The binder, an antibody Fv, covers a surface of a DNA primase from Roseobacteraceae made of strands, adjoining loops and the edge of a helix, where charged side chains lie among hydrophobic ones.

Target: MTLTNLIDLLAEWLPDGRRIGREWVALNPTRADRSPGSFRINMDNCLWADFATDDKGGDAISLFAYLNGLQQGQAARALAQRLGVQA

Starting design: VH: EVQLVESGGGLVQPGGSLRLSCVASGLTFSGYSVSWVRQAPGKGLEWVSAILPVGDSTYYSDSVKGRFTISRDSSMNTLYLQMDSLRVEDTAVYFCAREPEIEEPGAVGVGGLFLYWGQGTLVTVSS VL: QSVVTQPPSVSAAPGQKVTISCSGGSFDDEYVTASWYQQLPGTAPKLLIYDNNKRPSGIPDRFSGSKSGTSATLDITGLQTGDEADYYCGTFDDSLNADVFGGGTKLTVL

Folding the sequences together gives this model.
């Protein structure tokens, strides 16, 4: 996944977020988040964390799974379809 | 009251080492990007290094890569810069700086955004 | 030298307006923003403008910023003698994967 693709996905998944240097910073949509700045994604390596809940993960698959309430395998398949991955 | 206080500067010979510290009070480093920025005497600002909240990912300017190491101790609310293999061109006042709080969703800080600054600590590299 | 370029100096009389430019870097990227810092002699820098055109609390509205094309600008109106300082633009440079500052602009109020 290229950096350009990740920014586009983050803007789609977390449209209330913005880029701060190397991180995408947004409200966490999985909860009633009113604390801006607690949910962050490093756009170089896609590490992510919610500093209010200590939820975290290490890649785009885990982030997609987290945001959509999916298991890792479900998220990997769904994300591949969204990206238009060729067989 | 918000305060960042750097320490550990001093005179060192080329090839030597120093460790800088920055202690925060009235604000936390945890959950925020924190950086070192330096300014050589009579010169402009130069970003040196940053440590980001997610994964404590670290970044360095090309001028210091492989020689400097940034770290933080969240329990002590302290930022560090280990400087090894020091050169004359590393002579500067070293500031620590932290990004602002984000007050609204979509309201943004900036890469290179430094709201809170310390007073600086002078490092002189000279024989 | 710096990836972004500022004029080395500008000057104007009290009450007038100056514009300081910051060009280069990745400003054509919509996700890259500019910040501006004031440094009074012997002090730490102070953030004036972030996110191209926003002011932190306590910064008067006679300081304003913008980004267009490949450059960012800081406008200072109603110049006061207390505005004499060095001014730096800051941004993130994608190609260096680094934060960068401009070379600084010395403002003289005559």

All structures and outcomes are computed, and none has been tested by experiment. Numbering runs sequentially along each chain. Binder residues are labelled heavy or light, and unlabelled residues belong to the target.

## Variant 1

The starting design, as the current lead, receives serine in place of heavy Gly106, which hydrogen-bonds to Asp16 and Arg18, and tyrosine in place of light Phe92, which rests against Arg19 and Arg22. The ranking hardly moves. Tyrosine keeps both contacts, while serine only grazes Asp16, so the glycine's bonds seem dispensable.

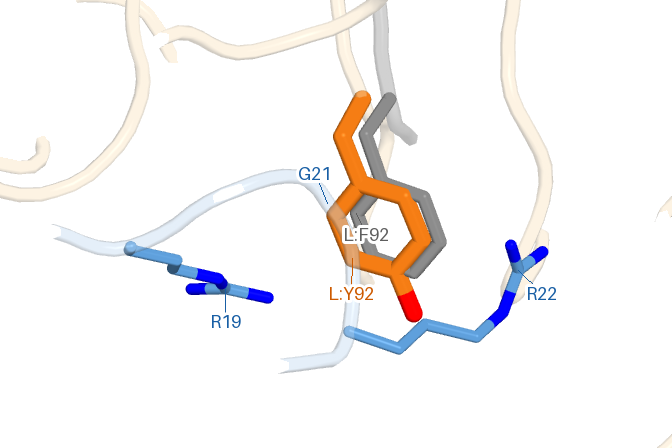
Tyrosine in place of light Phe92 near Arg19 and Arg22, with the old side chain gray, the new orange and the target blue. The close-ups each come from a single predicted structure, whose polar contacts are dashed; the text counts only contacts that most of the models share.

## Variant 2

Phenylalanine goes in place of heavy Val54, which lies against Arg40, Leu47, Trp48 and Phe51, and glutamate in place of light Asp29, at the fringe of Arg19. The variant ranks lower, with no reliable docking. The ring may overfill the valine's niche.

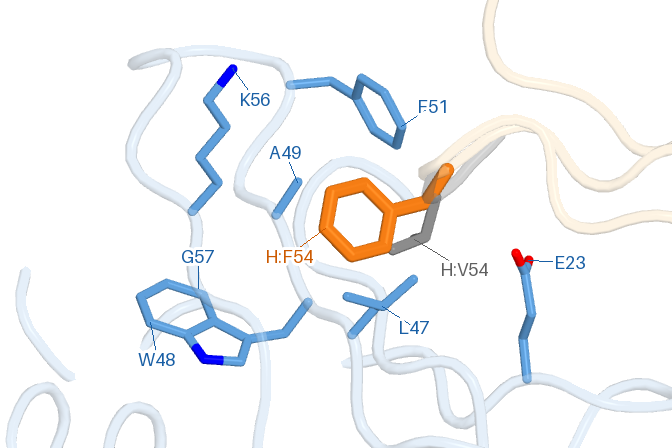
Phenylalanine in place of heavy Val54, near Leu47, Trp48 and Phe51.

## Variant 3

The heavy chain takes threonine in place of Ile102 (touching Ile20, Val25, Pro36 and Gly37), leucine in place of Pro105 (touching Asp16, Leu27 and Pro36) and proline in place of Gly106. Tyrosine in place of light Phe92 returns. The predicted effect is neutral. Of these loop contacts only the one with Pro36 survives, suggesting a tolerant region, though a new bond from heavy Ser57 to Asn45 may compensate.

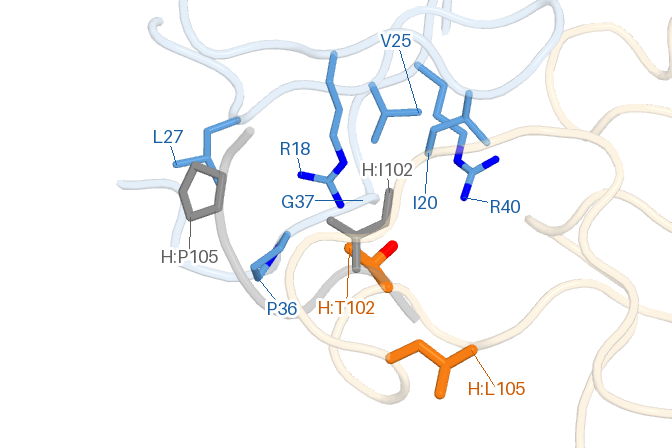
Threonine and leucine in place of heavy Ile102 and Pro105, near Val25, Leu27 and Pro36.

## Variant 4

Glutamine in place of heavy Pro53, which contacts Glu23, Arg40 and Phe51, comes with glutamate in place of heavy Ser33 (beside Arg40), tryptophan in place of heavy Gly106 and glutamine in place of light Phe92. The combination is predicted to diminish binding. Its placement is uncertain, and no single cause can be identified.

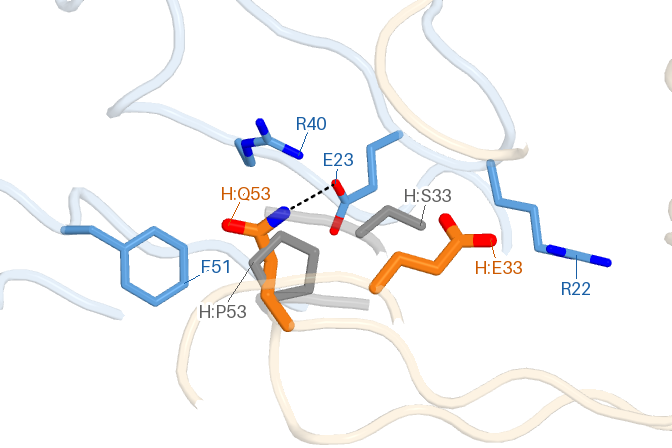
Glutamine and glutamate in place of heavy Pro53 and Ser33, near Glu23 and Arg40.

## Variant 5

Tryptophan goes in place of both heavy Pro53 and light Ala98, which skims Arg22. This pair ranks lower and yields no trustworthy complex. Either large ring could crowd the interface.

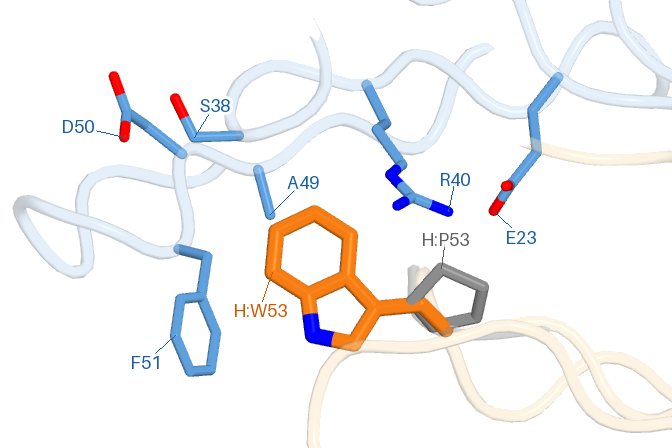
Tryptophan in place of heavy Pro53, near Glu23, Arg40 and Phe51.

## Variant 6

Alanine in place of heavy Pro53 accompanies methionine in place of heavy Leu52, which lies against Arg22 and Glu23. The predicted effect is positive, and this becomes the current lead. Methionine retains both contacts, alanine adds a backbone hydrogen bond to Glu23, and heavy Ser57 reaches Asn45. Unlike proline, alanine has a backbone NH to donate, and it probably fits where glutamine and tryptophan are too large.

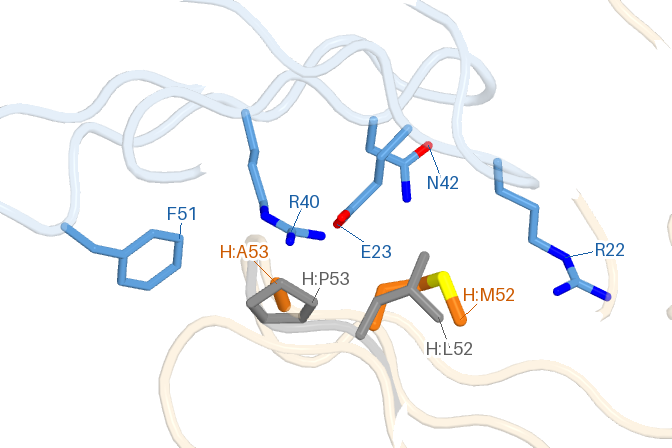
Alanine and methionine in place of heavy Pro53 and Leu52, near Arg22 and Glu23.

## Variant 7

Histidine goes in place of both heavy Met52 and light Asn97, which hydrogen-bonds to Arg22 and Asp44. With them come isoleucine in place of heavy Val54 and leucine in place of heavy Val110, whose backbone pairs with Arg19. The variant ranks far lower and fails to dock convincingly, perhaps because several close fits are disturbed together.

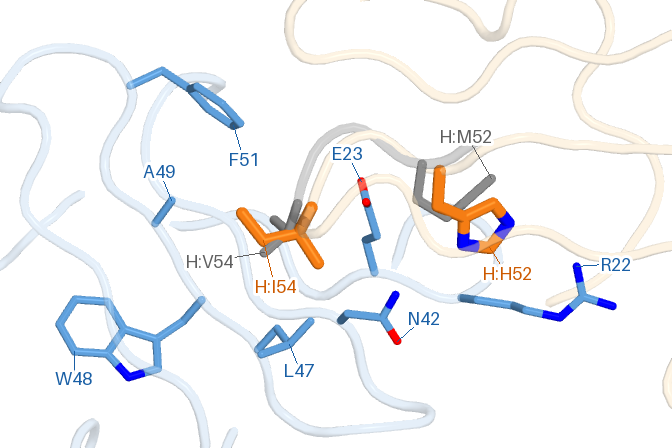
Isoleucine and histidine in place of heavy Val54 and Met52, near Arg22, Glu23 and Leu47.

## Variant 8

The heavy chain receives glutamine in place of Ala53 and arginine in place of Ser57, which bonds to Asn42 and Asn45. The light chain receives asparagine in place of Tyr31, which touches Trp24, and glutamate in place of Asp94, the salt-bridge partner of Arg19. The predicted effect is strongly negative. No dependable arrangement emerges, and crowding at heavy position 53 is again one possibility.

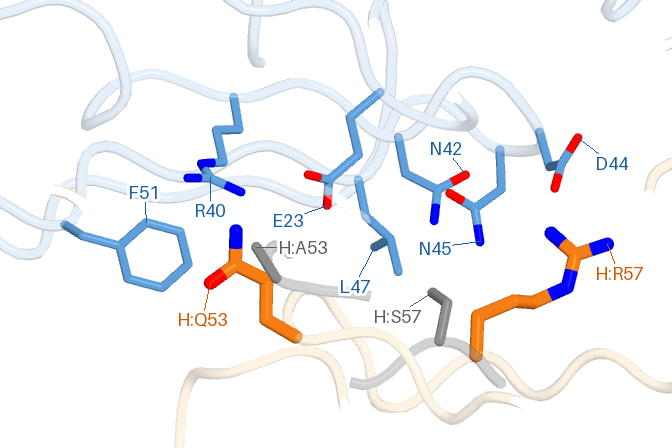
Glutamine and arginine in place of heavy Ala53 and Ser57, near Glu23, Asn42 and Asn45.

## Variant 9

Phenylalanine goes in place of both heavy Ile102 and heavy Tyr59, which hydrogen-bonds to Asn42 and Asp44. Valine in place of heavy Ala50, near Arg22, and isoleucine in place of heavy Glu99, salt-bridged to Arg40, complete the set. It is predicted to diminish binding greatly. The docking is unresolved, plausibly because a hydroxyl and a charge both lose their pairings.

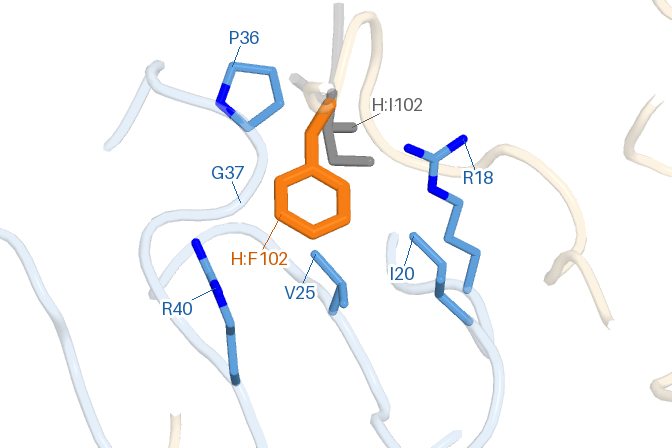
Phenylalanine in place of heavy Ile102, near Ile20, Val25 and Pro36.

## Variant 10

Proline in place of heavy Val54, whose backbone bonds to Glu23, joins threonine in place of heavy Ser33, isoleucine in place of heavy Gly109 (near Arg19) and tyrosine in place of light Asp94. The variant ranks much lower, without a credible complex. Proline's missing NH may contribute.

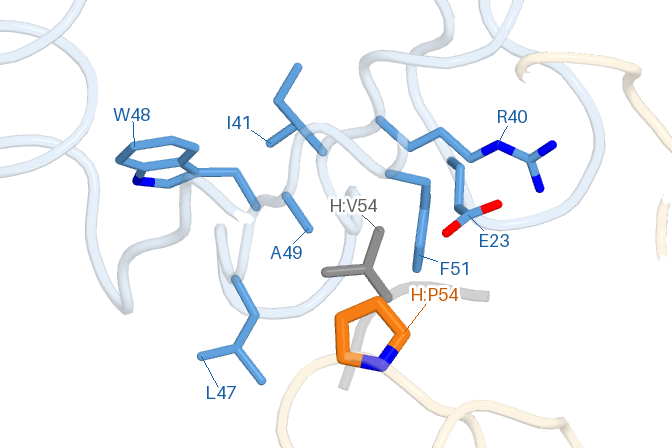
Proline in place of heavy Val54, near Glu23, Leu47 and Trp48.

## Variant 11

Phenylalanine in place of heavy Tyr59 returns, now with only serine in place of light Glu30, which has no lasting contact. The predicted effect is negative, and the binder's position becomes uncertain. The likelier cause is removal of the hydroxyl that can bond to Asn42 and Asp44.

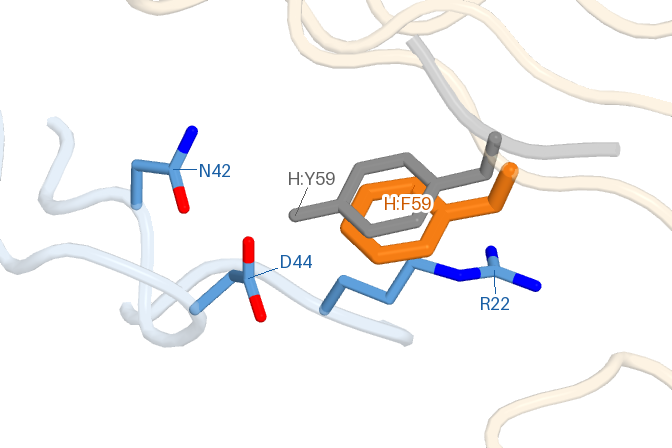
Phenylalanine in place of heavy Tyr59, near Asn42 and Asp44.

## Variant 12

Isoleucine goes in place of heavy Glu104 and threonine in place of heavy Gly111, residues that merely brush Pro36 and Gly21 respectively. The pair is predicted to boost binding and is carried forward. Isoleucine spreads over Val25, Ala26, Leu27 and Pro36, partly taking over from its loop neighbours, while threonine makes no stable contact. This greasy patch probably suits a hydrocarbon better than a carboxylate.

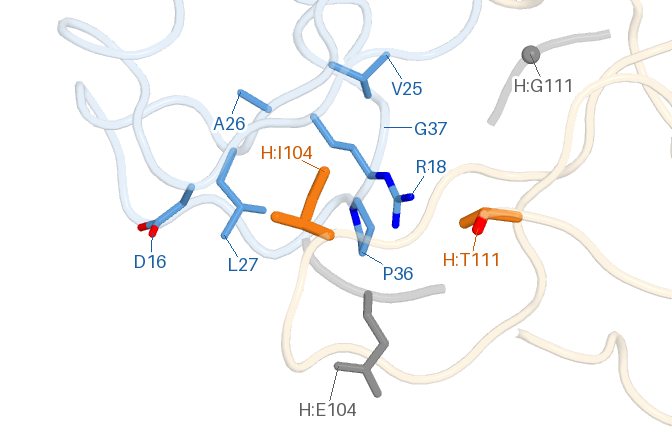
Isoleucine and threonine in place of heavy Glu104 and Gly111, near Val25, Leu27 and Pro36.

## Variant 13

The heavy chain takes histidine in place of both Gly31, whose backbone bonds to Arg40, and Tyr32, which grazes it. It also takes threonine in place of Ser57, bonded to Asn45, and glycine in place of Ala107, which lacks a steady contact. The variant ranks far higher and becomes the current lead. Heavy His31 keeps the backbone bond and adds contact with Phe51, whereas threonine loses its bond. The ring contact may help, but no substitution can be credited alone.

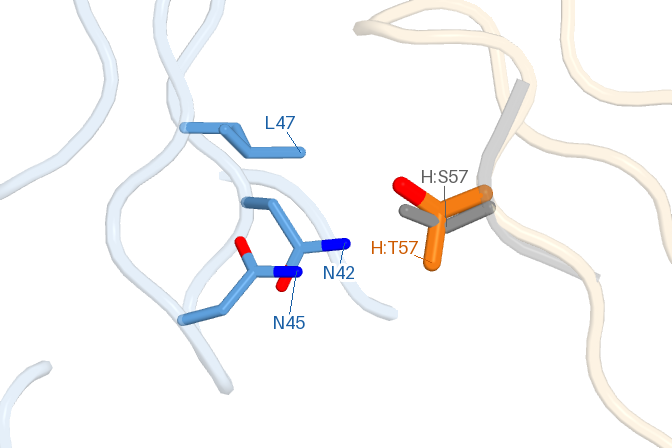
Threonine in place of heavy Ser57, near Asn42, Asn45 and Leu47.

## Variant 14

Threonine in place of heavy Ser33, beside Arg40, is paired with valine in place of heavy Gly109, now skimming Arg18 and Ile20. The predicted effect is sharply negative. Valine meets Arg18, but the binder shifts, and heavy Ala53 and Val54 lose their bonds to Glu23. Added bulk at either site may push it out of register.

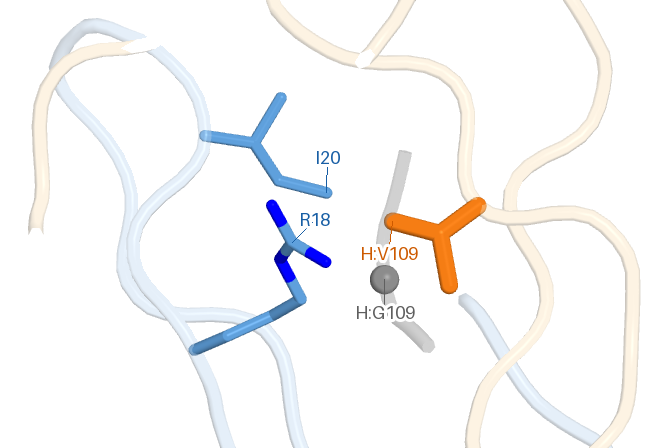
Valine in place of heavy Gly109, near Arg18 and Ile20.

## Variant 15

The light chain takes tryptophan in place of Phe92 (against Arg22), tyrosine in place of Asp94 (paired with Arg19) and glutamate in place of Asp51 (without steady contact). Tyrosine also goes in place of heavy Val108, near Arg18. The variant ranks level with the current lead, which is retained. Light Glu51 bridges to Arg18, Trp92 touches Arg19 and Arg22, and Tyr94 hydrogen-bonds to Arg19. Weakened polar links to Arg22 and Asp44 may cancel these gains.

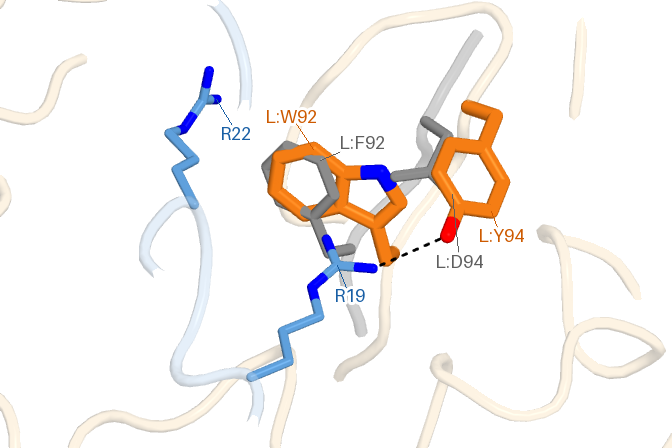
Tryptophan and tyrosine in place of light Phe92 and Asp94, near Arg19 and Arg22.

## Variant 16

Arginine goes in place of both heavy Tyr59 and light Tyr31, which touches Ile7 and Trp24. Threonine in place of heavy Ile102, against Ile20 and Val25, and glycine in place of heavy Leu113, without stable contact, accompany them. The variant ranks lower. The binder shifts, and although light Arg31 bonds to the target's backbone, heavy Arg59 finds no partner. Losing the tyrosine's bonds probably costs something again.

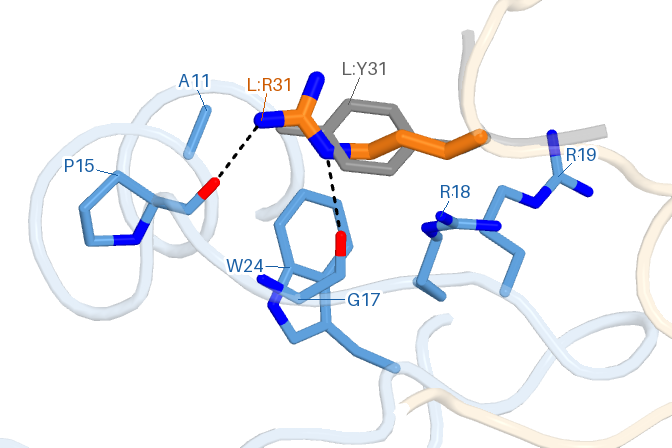
Arginine in place of light Tyr31, near Pro15, Gly17 and Trp24, with the old binder laid onto the new pose.

## Variant 17

Serine goes in place of both light Tyr31 and heavy Glu99, the partner of Arg40. Tyrosine in place of light Asp99, salt-bridged to Arg22, and isoleucine in place of heavy Val110, near Ile20, join them. Together they are predicted to diminish binding severely. No clear docking results, perhaps because two arginines lose their countercharges.

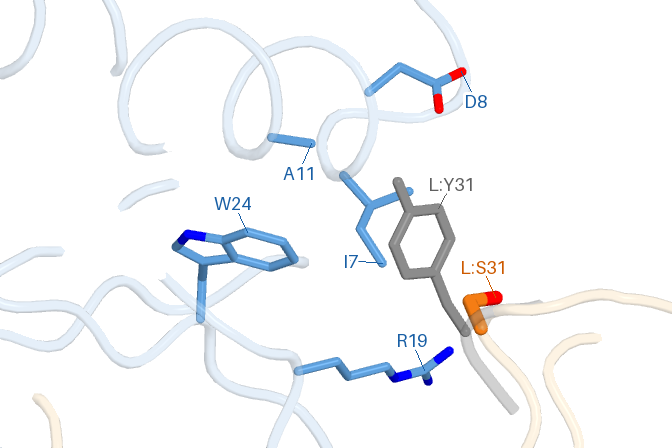
Serine in place of light Tyr31, near Ile7 and Trp24, with the variant laid onto the earlier design's pose.

## Variant 18

Leucine goes in place of both heavy Ile102 and heavy Gly109, with arginine in place of light Tyr31 and tryptophan in place of light Asp51. The variant ranks far lower. Heavy Leu102 preserves the contacts with Ile20 and Val25, and heavy Leu109 gains a backbone bond to Arg19, but light Arg31 leaves Ile7 and Trp24. The contacts do not fully explain so large a drop.

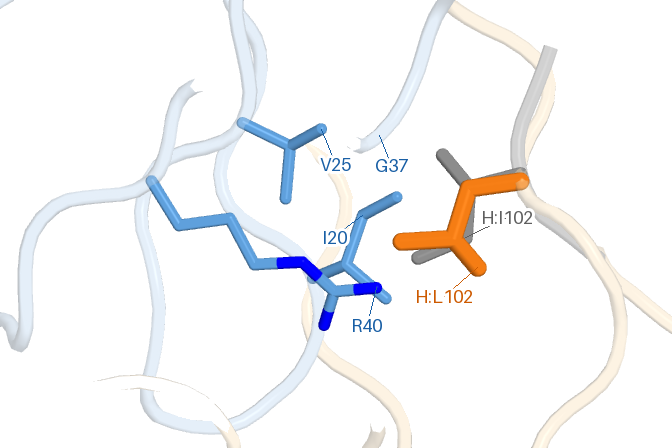
Leucine in place of heavy Ile102, near Ile20 and Val25.

## The final design

Variant 13 is the best overall, ranking far above the start with a confidently predicted interface. Its substitutions, all in the heavy chain, give His31, His32, Met52, Ala53, Thr57, Ile104, Gly107 and Thr111.

Final design: VH: EVQLVESGGGLVQPGGSLRLSCVASGLTFSHHSVSWVRQAPGKGLEWVSAIMAVGDTTYYSDSVKGRFTISRDSSMNTLYLQMDSLRVEDTAVYFCAREPEIEIPGGVGVTGLFLYWGQGTLVTVSS VL: QSVVTQPPSVSAAPGQKVTISCSGGSFDDEYVTASWYQQLPGTAPKLLIYDNNKRPSGIPDRFSGSKSGTSATLDITGLQTGDEADYYCGTFDDSLNADVFGGGTKLTVL

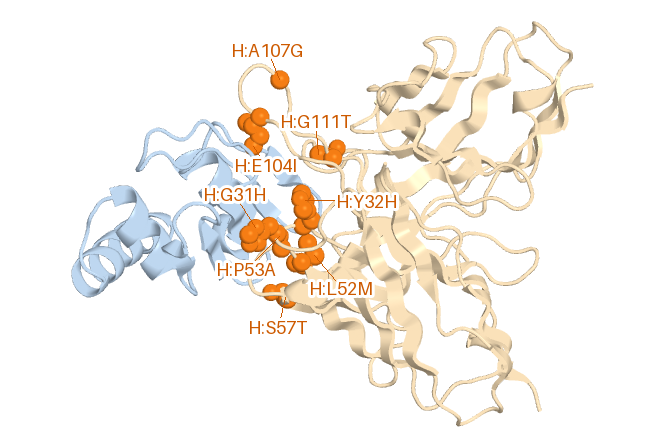
The final complex, with the target pale blue, the binder pale orange and changed side chains as orange spheres.

The predictions favor acidic partners for the target's arginines: heavy Glu99 for Arg40, light Asp99 for Arg22 and light Asp94 for Arg19, although the last two salt bridges can be traded for other contacts. They favor compact heavy Ala53 and Val54, with backbones free to bond to Glu23, and hydrogen bonding to Asn42 and Asp44 from heavy Tyr59 and light Asn97. Rings suit Phe51 (heavy His31), Trp24 (light Tyr31) and Arg22 (light Phe92), while heavy Ile102 and Ile104 cover the hydrophobic patch around Val25.

Since substitutions always come in groups, the cautions are inferences. The predictions argue against bulk at heavy positions 33, 53, 54 and 109, and against giving up heavy Tyr59, heavy Glu99 or light Tyr31.